# Fitting a nanobody to TusB

The site on TusB, a sulfurtransferase complex subunit from Alcanivorax, posed a problem of mixed chemistry. Leucines, phenylalanines and prolines lay among arginines and aspartates, so a binder had to cover greasy surface without stranding charged groups away from water.

Target sequence: MLHLLGFSPDDDNTRQRFSALYTPGDICVFTDAGLLLATRLELKGDGYLLAHASLQLPDSALPVIDHAGLITLIAEHGPCTSWY

Starting nanobody: QWQLVESGGGLVQAGGSLRLSCTASGFSFSLWYEGWYRQTAGNEREWVAFIFSNGGTIYADSVKGRFTISRDNAKNTVYLQMNSLKPEDTAVYYCAADDDYSYGDWDFELYWGQGTPVTVSS

Folding the sequences together gives this model.
Amino acid sequence: MLHLLGFSPDDDNTRQRFSALYTPGDICVFTDAGLLLATRLELKGDGYLLAHASLQLPDSALPVIDHAGLITLIAEHGPCTSWY
Amino acid sequence: QWQLVESGGGLVQAGGSLRLSCTASGFSFSLWYEGWYRQTAGNEREWVAFIFSNGGTIYADSVKGRFTISRDNAKNTVYLQMNSLKPEDTAVYYCAADDDYSYGDWDFELYWGQGTPVTVSS
């Protein structure tokens, strides 16, 4: 499963709901306010930062993708759940 | 003691401008990011804008093009320049911060300021 994480770090309810569904092998893509989560989540699979034209990327070891890369991941890995 | 202290809130007419400041003091570690939330009466807090340690910025869609976040490292202060203010921007604005050395701590809490009220009259 692919997870798109765009929710704010202070959103405890969404964090708990995501944690309940997140399983080993799932892919995470961090975007928008969700970029703030990239240093906190212990990954159980691949992780990516979604670049935005108006955003300088944060310091992170994770690979960066653009929107074309995100579309490719969705096409290759099937079901996508968005967390906002 | 560490703390985040907001200032610059007040009453302003619609279409006006305000500049909020958040000064961080007493921290013995680097902050990963700092930024702003806001909360209207009877609603949940919502994020507004953040600036990362590397200078990258993100904005909520509702404020893009009107608000600008910036940092003065010499003053350990983050600013929120709010232009073209609307009555919908009326809220208590909170400074928030996080660090980057708590990897894997999913039950984390942000560091918070006390808040500075902003009222935009029509």

All structures and binding changes here came from computation, not measurement. Numbering runs sequentially along each chain rather than following an antibody scheme.

## 1. G104R + D107S

The starting nanobody served as the first lead. In its CDR3, Gly104 grazed target Thr39, Arg40 and Glu42, while Asp107 brushed target Arg15 and Gln16. Applied to this lead, G104R + D107S was predicted to disfavor binding and was dropped.

Both new side chains stayed peripheral, and Arg104 formed no salt bridge with target Glu42. Binder Ser102 lost its hydrogen bond to target Arg40, but others appeared elsewhere, leaving no clear explanation.

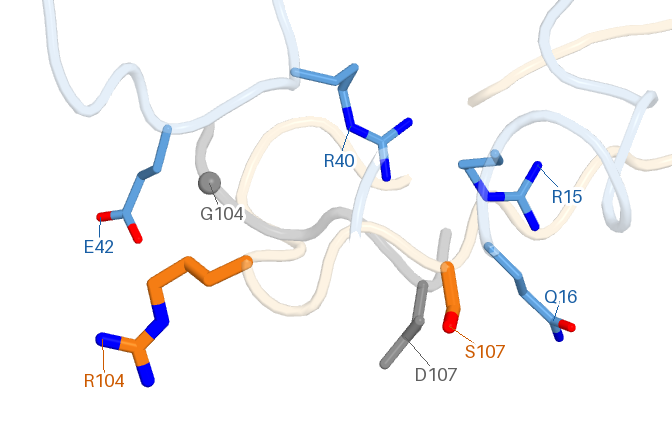
G104R + D107S near target Arg15, Gln16, Arg40 and Glu42, with old side chains gray, new ones orange and target residues blue. In every panel, a dashed line is a polar contact in that particular model; a bond that most other predictions lack is treated as absent in the text.

## 2. D98Y + Y103A

In CDR3, Asp98 formed a salt bridge with target Arg40, and Tyr103 rested against target Thr39. With D98Y + Y103A, the modelled complex seemed far more loosely bound than the current lead.

No reliable structure emerged. Removing a charge partner of the arginine was a plausible cost, though inseparable from the loss of the ring at binder position 103.

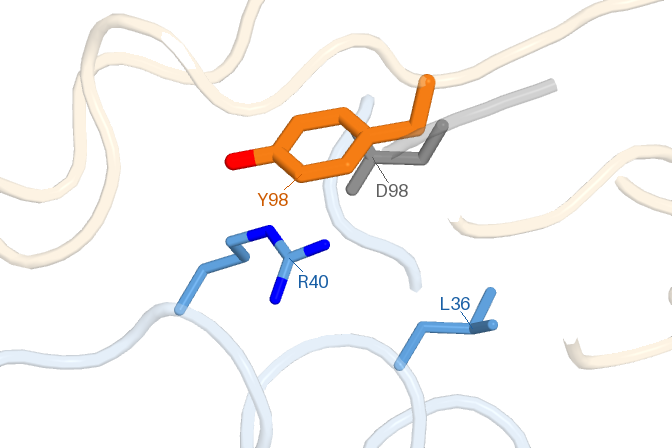
D98Y beside target Leu36 and Arg40.

## 3. Y103F + W106F

Binder Tyr103 touched target Thr39. Trp106, also in CDR3, lay against target Phe7, Arg15, Phe18, Leu37, Arg40 and Leu41, hydrogen bonding with Arg15 and Ser19. The prediction for Y103F + W106F was reduced affinity.

The variant's placement was uncertain. Phenylalanine is smaller than tryptophan and lacks its ring NH, so it may have served this patch less well, although the tyrosine hydroxyl went too.

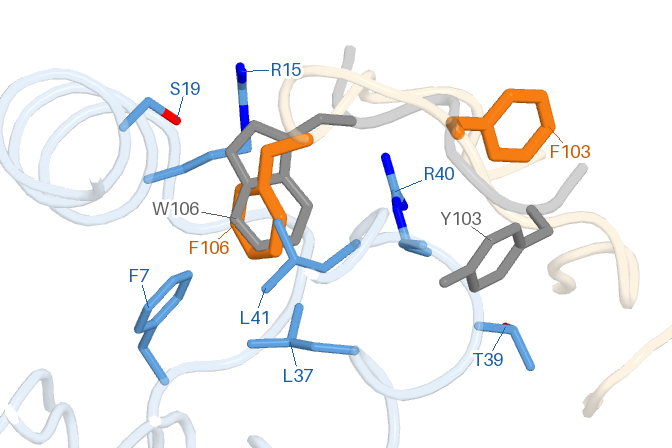
Y103F + W106F among target Phe7, Arg15, Ser19, Leu37, Thr39, Arg40 and Leu41.

## 4. D99Y + W106F

CDR3 Asp99 paired with target Arg40, while binder Trp106 covered the patch around target Phe18 and Leu37. Computed binding strength for D99Y + W106F was lower than for the current lead.

The new contacts could not be assigned. Losing the carboxylate, shrinking the ring, or both could have been responsible, since W106F was never tried alone.

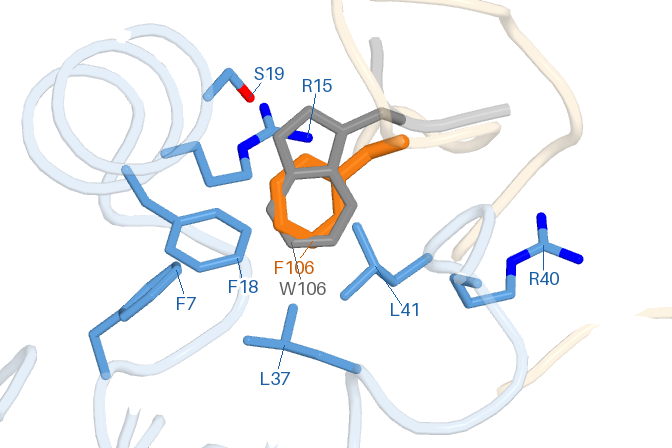
W106F with target Phe7, Arg15, Phe18, Ser19, Leu37, Arg40 and Leu41.

## 5. G104M + D105S

CDR3 Gly104 sat at the interface margin, and its neighbor Asp105 held target Arg40 through a salt bridge and a backbone hydrogen bond. G104M + D105S was predicted to be roughly binding-neutral, and the current lead stayed.

Met104 and Ser105 only skimmed the target, and binder Ser102 lost its hydrogen bond to target Arg40. The aspartate's interactions apparently brought little net benefit, unless the methionine offset their loss.

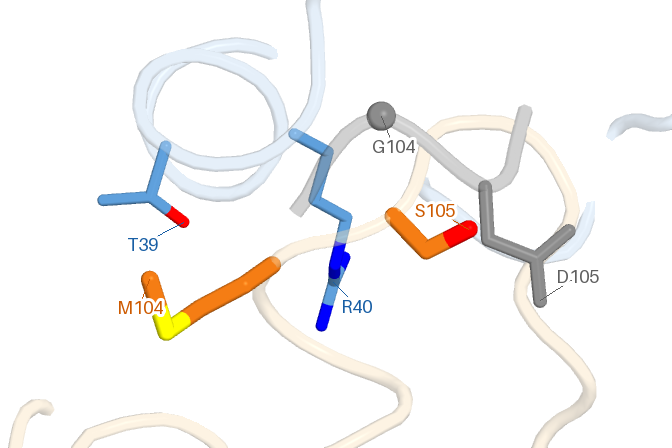
G104M + D105S near target Thr39 and Arg40, with the old binder overlaid on the new pose.

## 6. G104R + L110Y

Within CDR3, Gly104 made only glancing contact, whereas Leu110 leaned on target Pro9. With G104R + L110Y, the predicted complex seemed much more loosely bound.

Its geometry was unresolved. Tyrosine may have crowded the proline, or the added arginine may have been unwelcome near target Arg40.

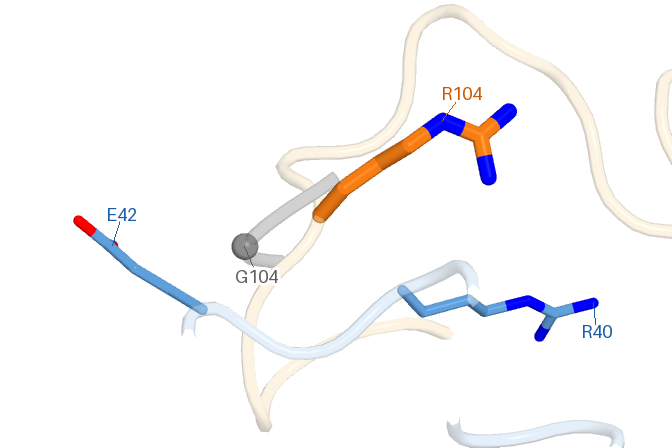
G104R near target Arg40 and Glu42.

## 7. F50V + D107Q

Phe50 in CDR2 covered target Leu36, and CDR3 Asp107 lightly touched target Arg15 and Gln16. F50V + D107Q was computed to be strongly affinity-reducing.

Without a trustworthy pose, I could only infer that the short valine no longer reached the leucine. A contribution from the glutamine remained possible.

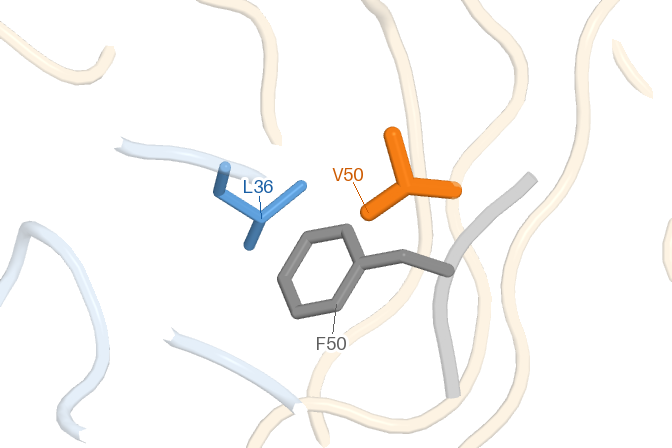
F50V beside target Leu36.

## 8. G56L + F108W

CDR2 Gly56 grazed target Gln56. CDR3 Phe108 nestled among target Pro9, Arg15, Leu37 and Arg40, its backbone hydrogen bonded to Arg15. Predicted binding for G56L + F108W was weaker than for the current lead, still the starting nanobody.

No dependable arrangement was found. Tryptophan might have been too bulky, or leucine might have strained a turn suited to glycine.

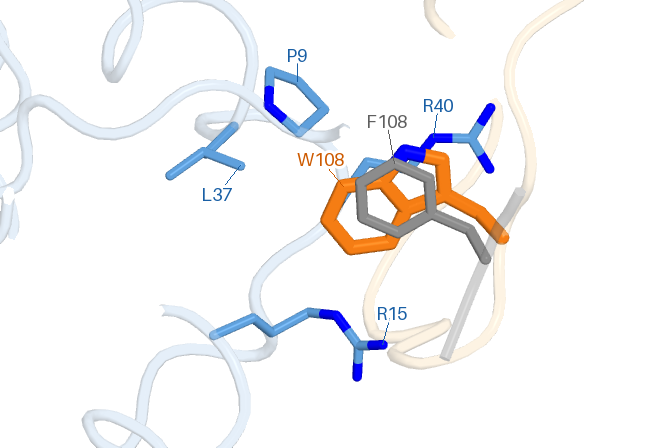
F108W among target Pro9, Arg15, Leu37 and Arg40.

## 9. W32I + D105F

Trp32 in CDR1 lay across target Thr39, Pro58 and Asp59, while CDR3 Asp105 engaged target Arg40 through charge and backbone. Applied to the current lead, W32I + D105F strongly favored predicted binding, and both mutations were carried forward.

The pose shifted. Phe105 packed against target Arg15, Phe18, Leu37, Arg40 and Leu41, with a backbone hydrogen bond to Arg15. It thus took over much of the patch held by binder Trp106, which left target Phe7. Ile32 retained target Thr39 and Pro58, and binder Phe52 gained target Thr39 and Leu57.

Burying a phenyl ring among leucines and arginine stems probably repaid the lost salt bridge, while the smaller isoleucine may have let CDR2 settle closer. Neither mutation was tested alone.

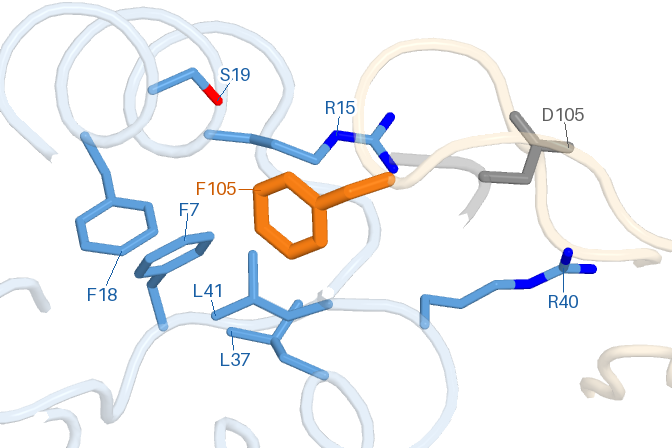
D105F with target Phe7, Arg15, Phe18, Ser19, Leu37, Arg40 and Leu41.

## 10. D98E + L110I

In the new lead, CDR3 Asp98 still paired with target Arg40, and Leu110 still met target Pro9. With D98E + L110I, the modelled complex seemed more loosely bound.

Glu98 kept the salt bridge, and Ile110 reached target Pro9 and Asp10. Elsewhere, binder Tyr33 and Tyr37 lost packing against target Thr39 and Ser8, respectively, and binder Tyr101 lost a backbone hydrogen bond to target Arg40. Even these conservative mutations may have disturbed the wider fit.

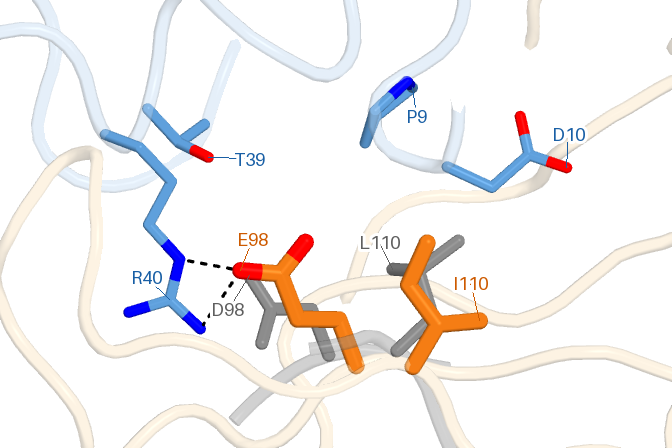
D98E + L110I near target Pro9, Asp10, Thr39 and Arg40.

## 11. S102P + Y103F

CDR3 Ser102 brushed target Arg40, to which binder Tyr103 now made a backbone hydrogen bond. S102P + Y103F was computed to be about affinity-neutral and was not kept.

Pro102 remained marginal, and Phe103 preserved the backbone bond, suggesting that the tyrosine hydroxyl mattered little in this pose.

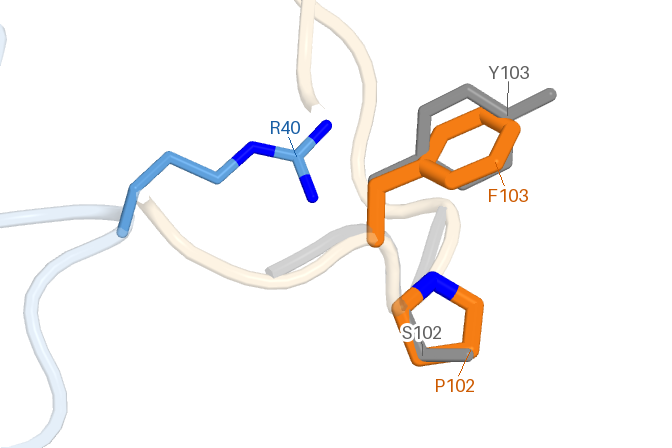
S102P + Y103F beside target Arg40.

## 12. D99W + S102E

CDR3 Asp99 held target Arg40 by a salt bridge and a backbone hydrogen bond, while binder Ser102 scarcely reached it. Predicted binding strength for D99W + S102E fell far below that of the current lead.

Trp99 kept only the backbone bond, and Glu102 found no stable partner, so the relocated charge did not replace the salt bridge. Binder Ile32, Tyr37 and Ile58 also lost packing. The missing ion pair and added bulk may both have unsettled the interface.

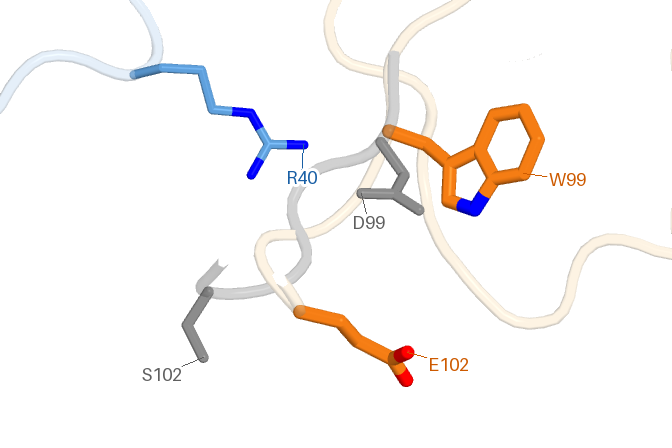
D99W + S102E around target Arg40.

## 13. Y103S + W106E

CDR3 Tyr103 bonded to target Arg40 through its backbone, and binder Trp106 by now only grazed target Arg15. Y103S + W106E was predicted to favor binding, and this variant became the current lead.

Glu106 packed against target Ser19, while Ser103 gave up the backbone bond. Binder Tyr37 and Asp99 also lost some contact, so the contacts hardly explained the gain. Perhaps polar residues suited these positions better than underused aromatics, with the negative charge complementing nearby target arginines.

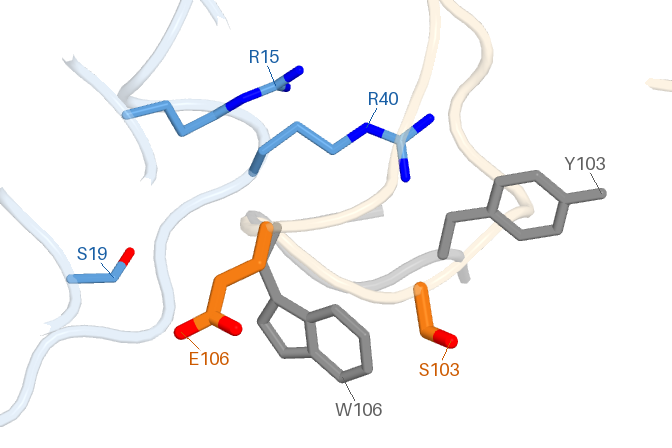
Y103S + W106E near target Arg15, Ser19 and Arg40.

## 14. E106F + F108Y

In CDR3, Glu106 touched target Ser19, and Phe108 lay against target Pro9, Arg15 and Arg40. With E106F + F108Y, the modelled complex seemed about as tightly bound, leaving the current lead in place.

Tyr108 reproduced the phenylalanine's contacts. Phe106 kept target Ser19 and added a backbone hydrogen bond to target Arg15, but binder Asp99 lost its salt bridge. Gains and losses may have cancelled, and a charge at binder position 106 appeared dispensable.

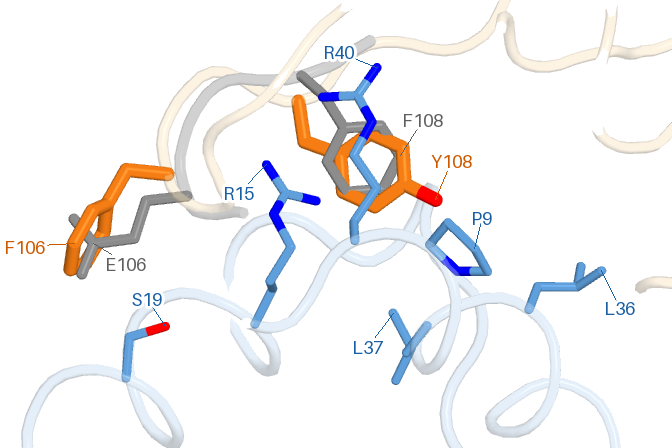
E106F + F108Y among target Pro9, Arg15, Ser19, Leu36, Leu37 and Arg40.

## 15. F52G + T57I

In CDR2, Phe52 spanned target Leu36, Thr39, Leu57 and Pro58, and Thr57 made a backbone hydrogen bond to target His52. The prediction for F52G + T57I was sharply reduced affinity.

Gly52 had no lasting contact, and Ile57 merely skirted target Ser54, Leu55 and Gln56. The pose moved, costing binder Ile32 and Tyr33 packing and bringing binder Glu44 near the like-charged target Asp11. A new salt bridge from binder Asp100 to target Arg40 did not compensate. Removing the ring probably undermined this hydrophobic cluster, though T57I may have shared the blame.

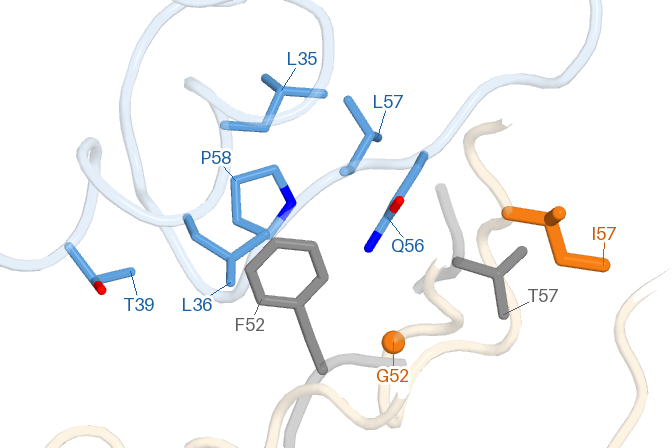
F52G + T57I with target Leu35, Leu36, Thr39, Gln56, Leu57 and Pro58.

## 16. S102G + F108Y

CDR3 Ser102 now hydrogen bonded to target Arg40 through both backbone and side chain, while binder Phe108 covered target Pro9, Arg15 and Arg40. Computed binding for S102G + F108Y was about level with the current lead, which was retained.

Tyr108 again preserved the ring's contacts. Gly102 lost the serine's bonds, perhaps offset by a new backbone bond from binder Asp99 to target Arg40.

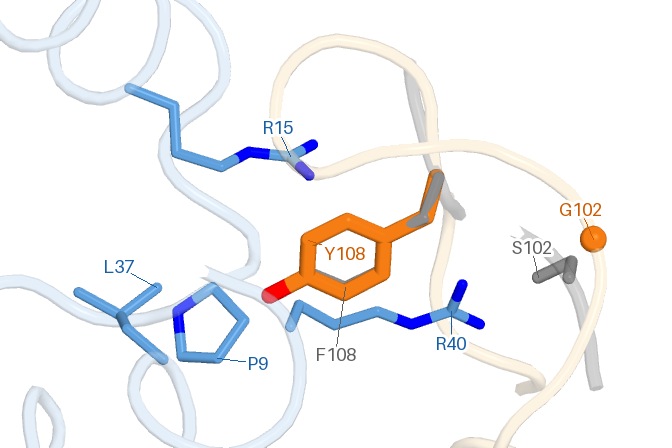
S102G + F108Y near target Pro9, Arg15, Leu37 and Arg40.

## What the target wanted

The best design carried W32I + Y103S + D105F + W106E and was predicted to bind far better than the start.

Final nanobody: QWQLVESGGGLVQAGGSLRLSCTASGFSFSLIYEGWYRQTAGNEREWVAFIFSNGGTIYADSVKGRFTISRDNAKNTVYLQMNSLKPEDTAVYYCAADDDYSSGFEDFELYWGQGTPVTVSS

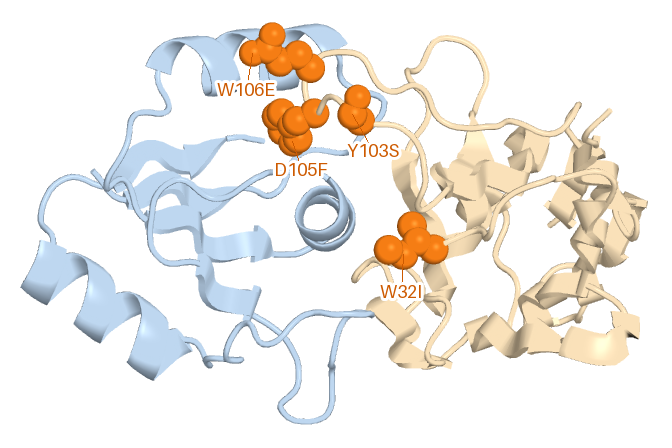
The final complex, with the target pale blue, the binder pale orange and the mutated side chains as orange spheres.

The predictions favored hydrophobic cover combined with charge partners for target Arg40. Binder Phe105 covered the patch around target Phe18, Leu37 and Leu41, while binder Ile32, Tyr33, Phe50, Phe52 and Ile58 covered the surface around target Leu36, Thr39 and Pro58. Binder Asp98 and Asp99 supplied short acidic side chains for the arginine, and framework Tyr37 and Arg45 made polar contacts with target Ser8 and Asp10.

On the binder, position 108 accepted phenylalanine or tyrosine, and leucine remained the preferred choice at 110. Once Phe105 was present, positions 102, 103 and 106 tolerated varied chemistry, with Ser103 and Glu106 favored together over the original aromatics. Because mutations came in pairs, the warnings remained inferences: the predictions disfavored variants that stripped the rings from 50 or 52, put aromatics at 98 or 99, or introduced tryptophan at 108 or arginine at 104.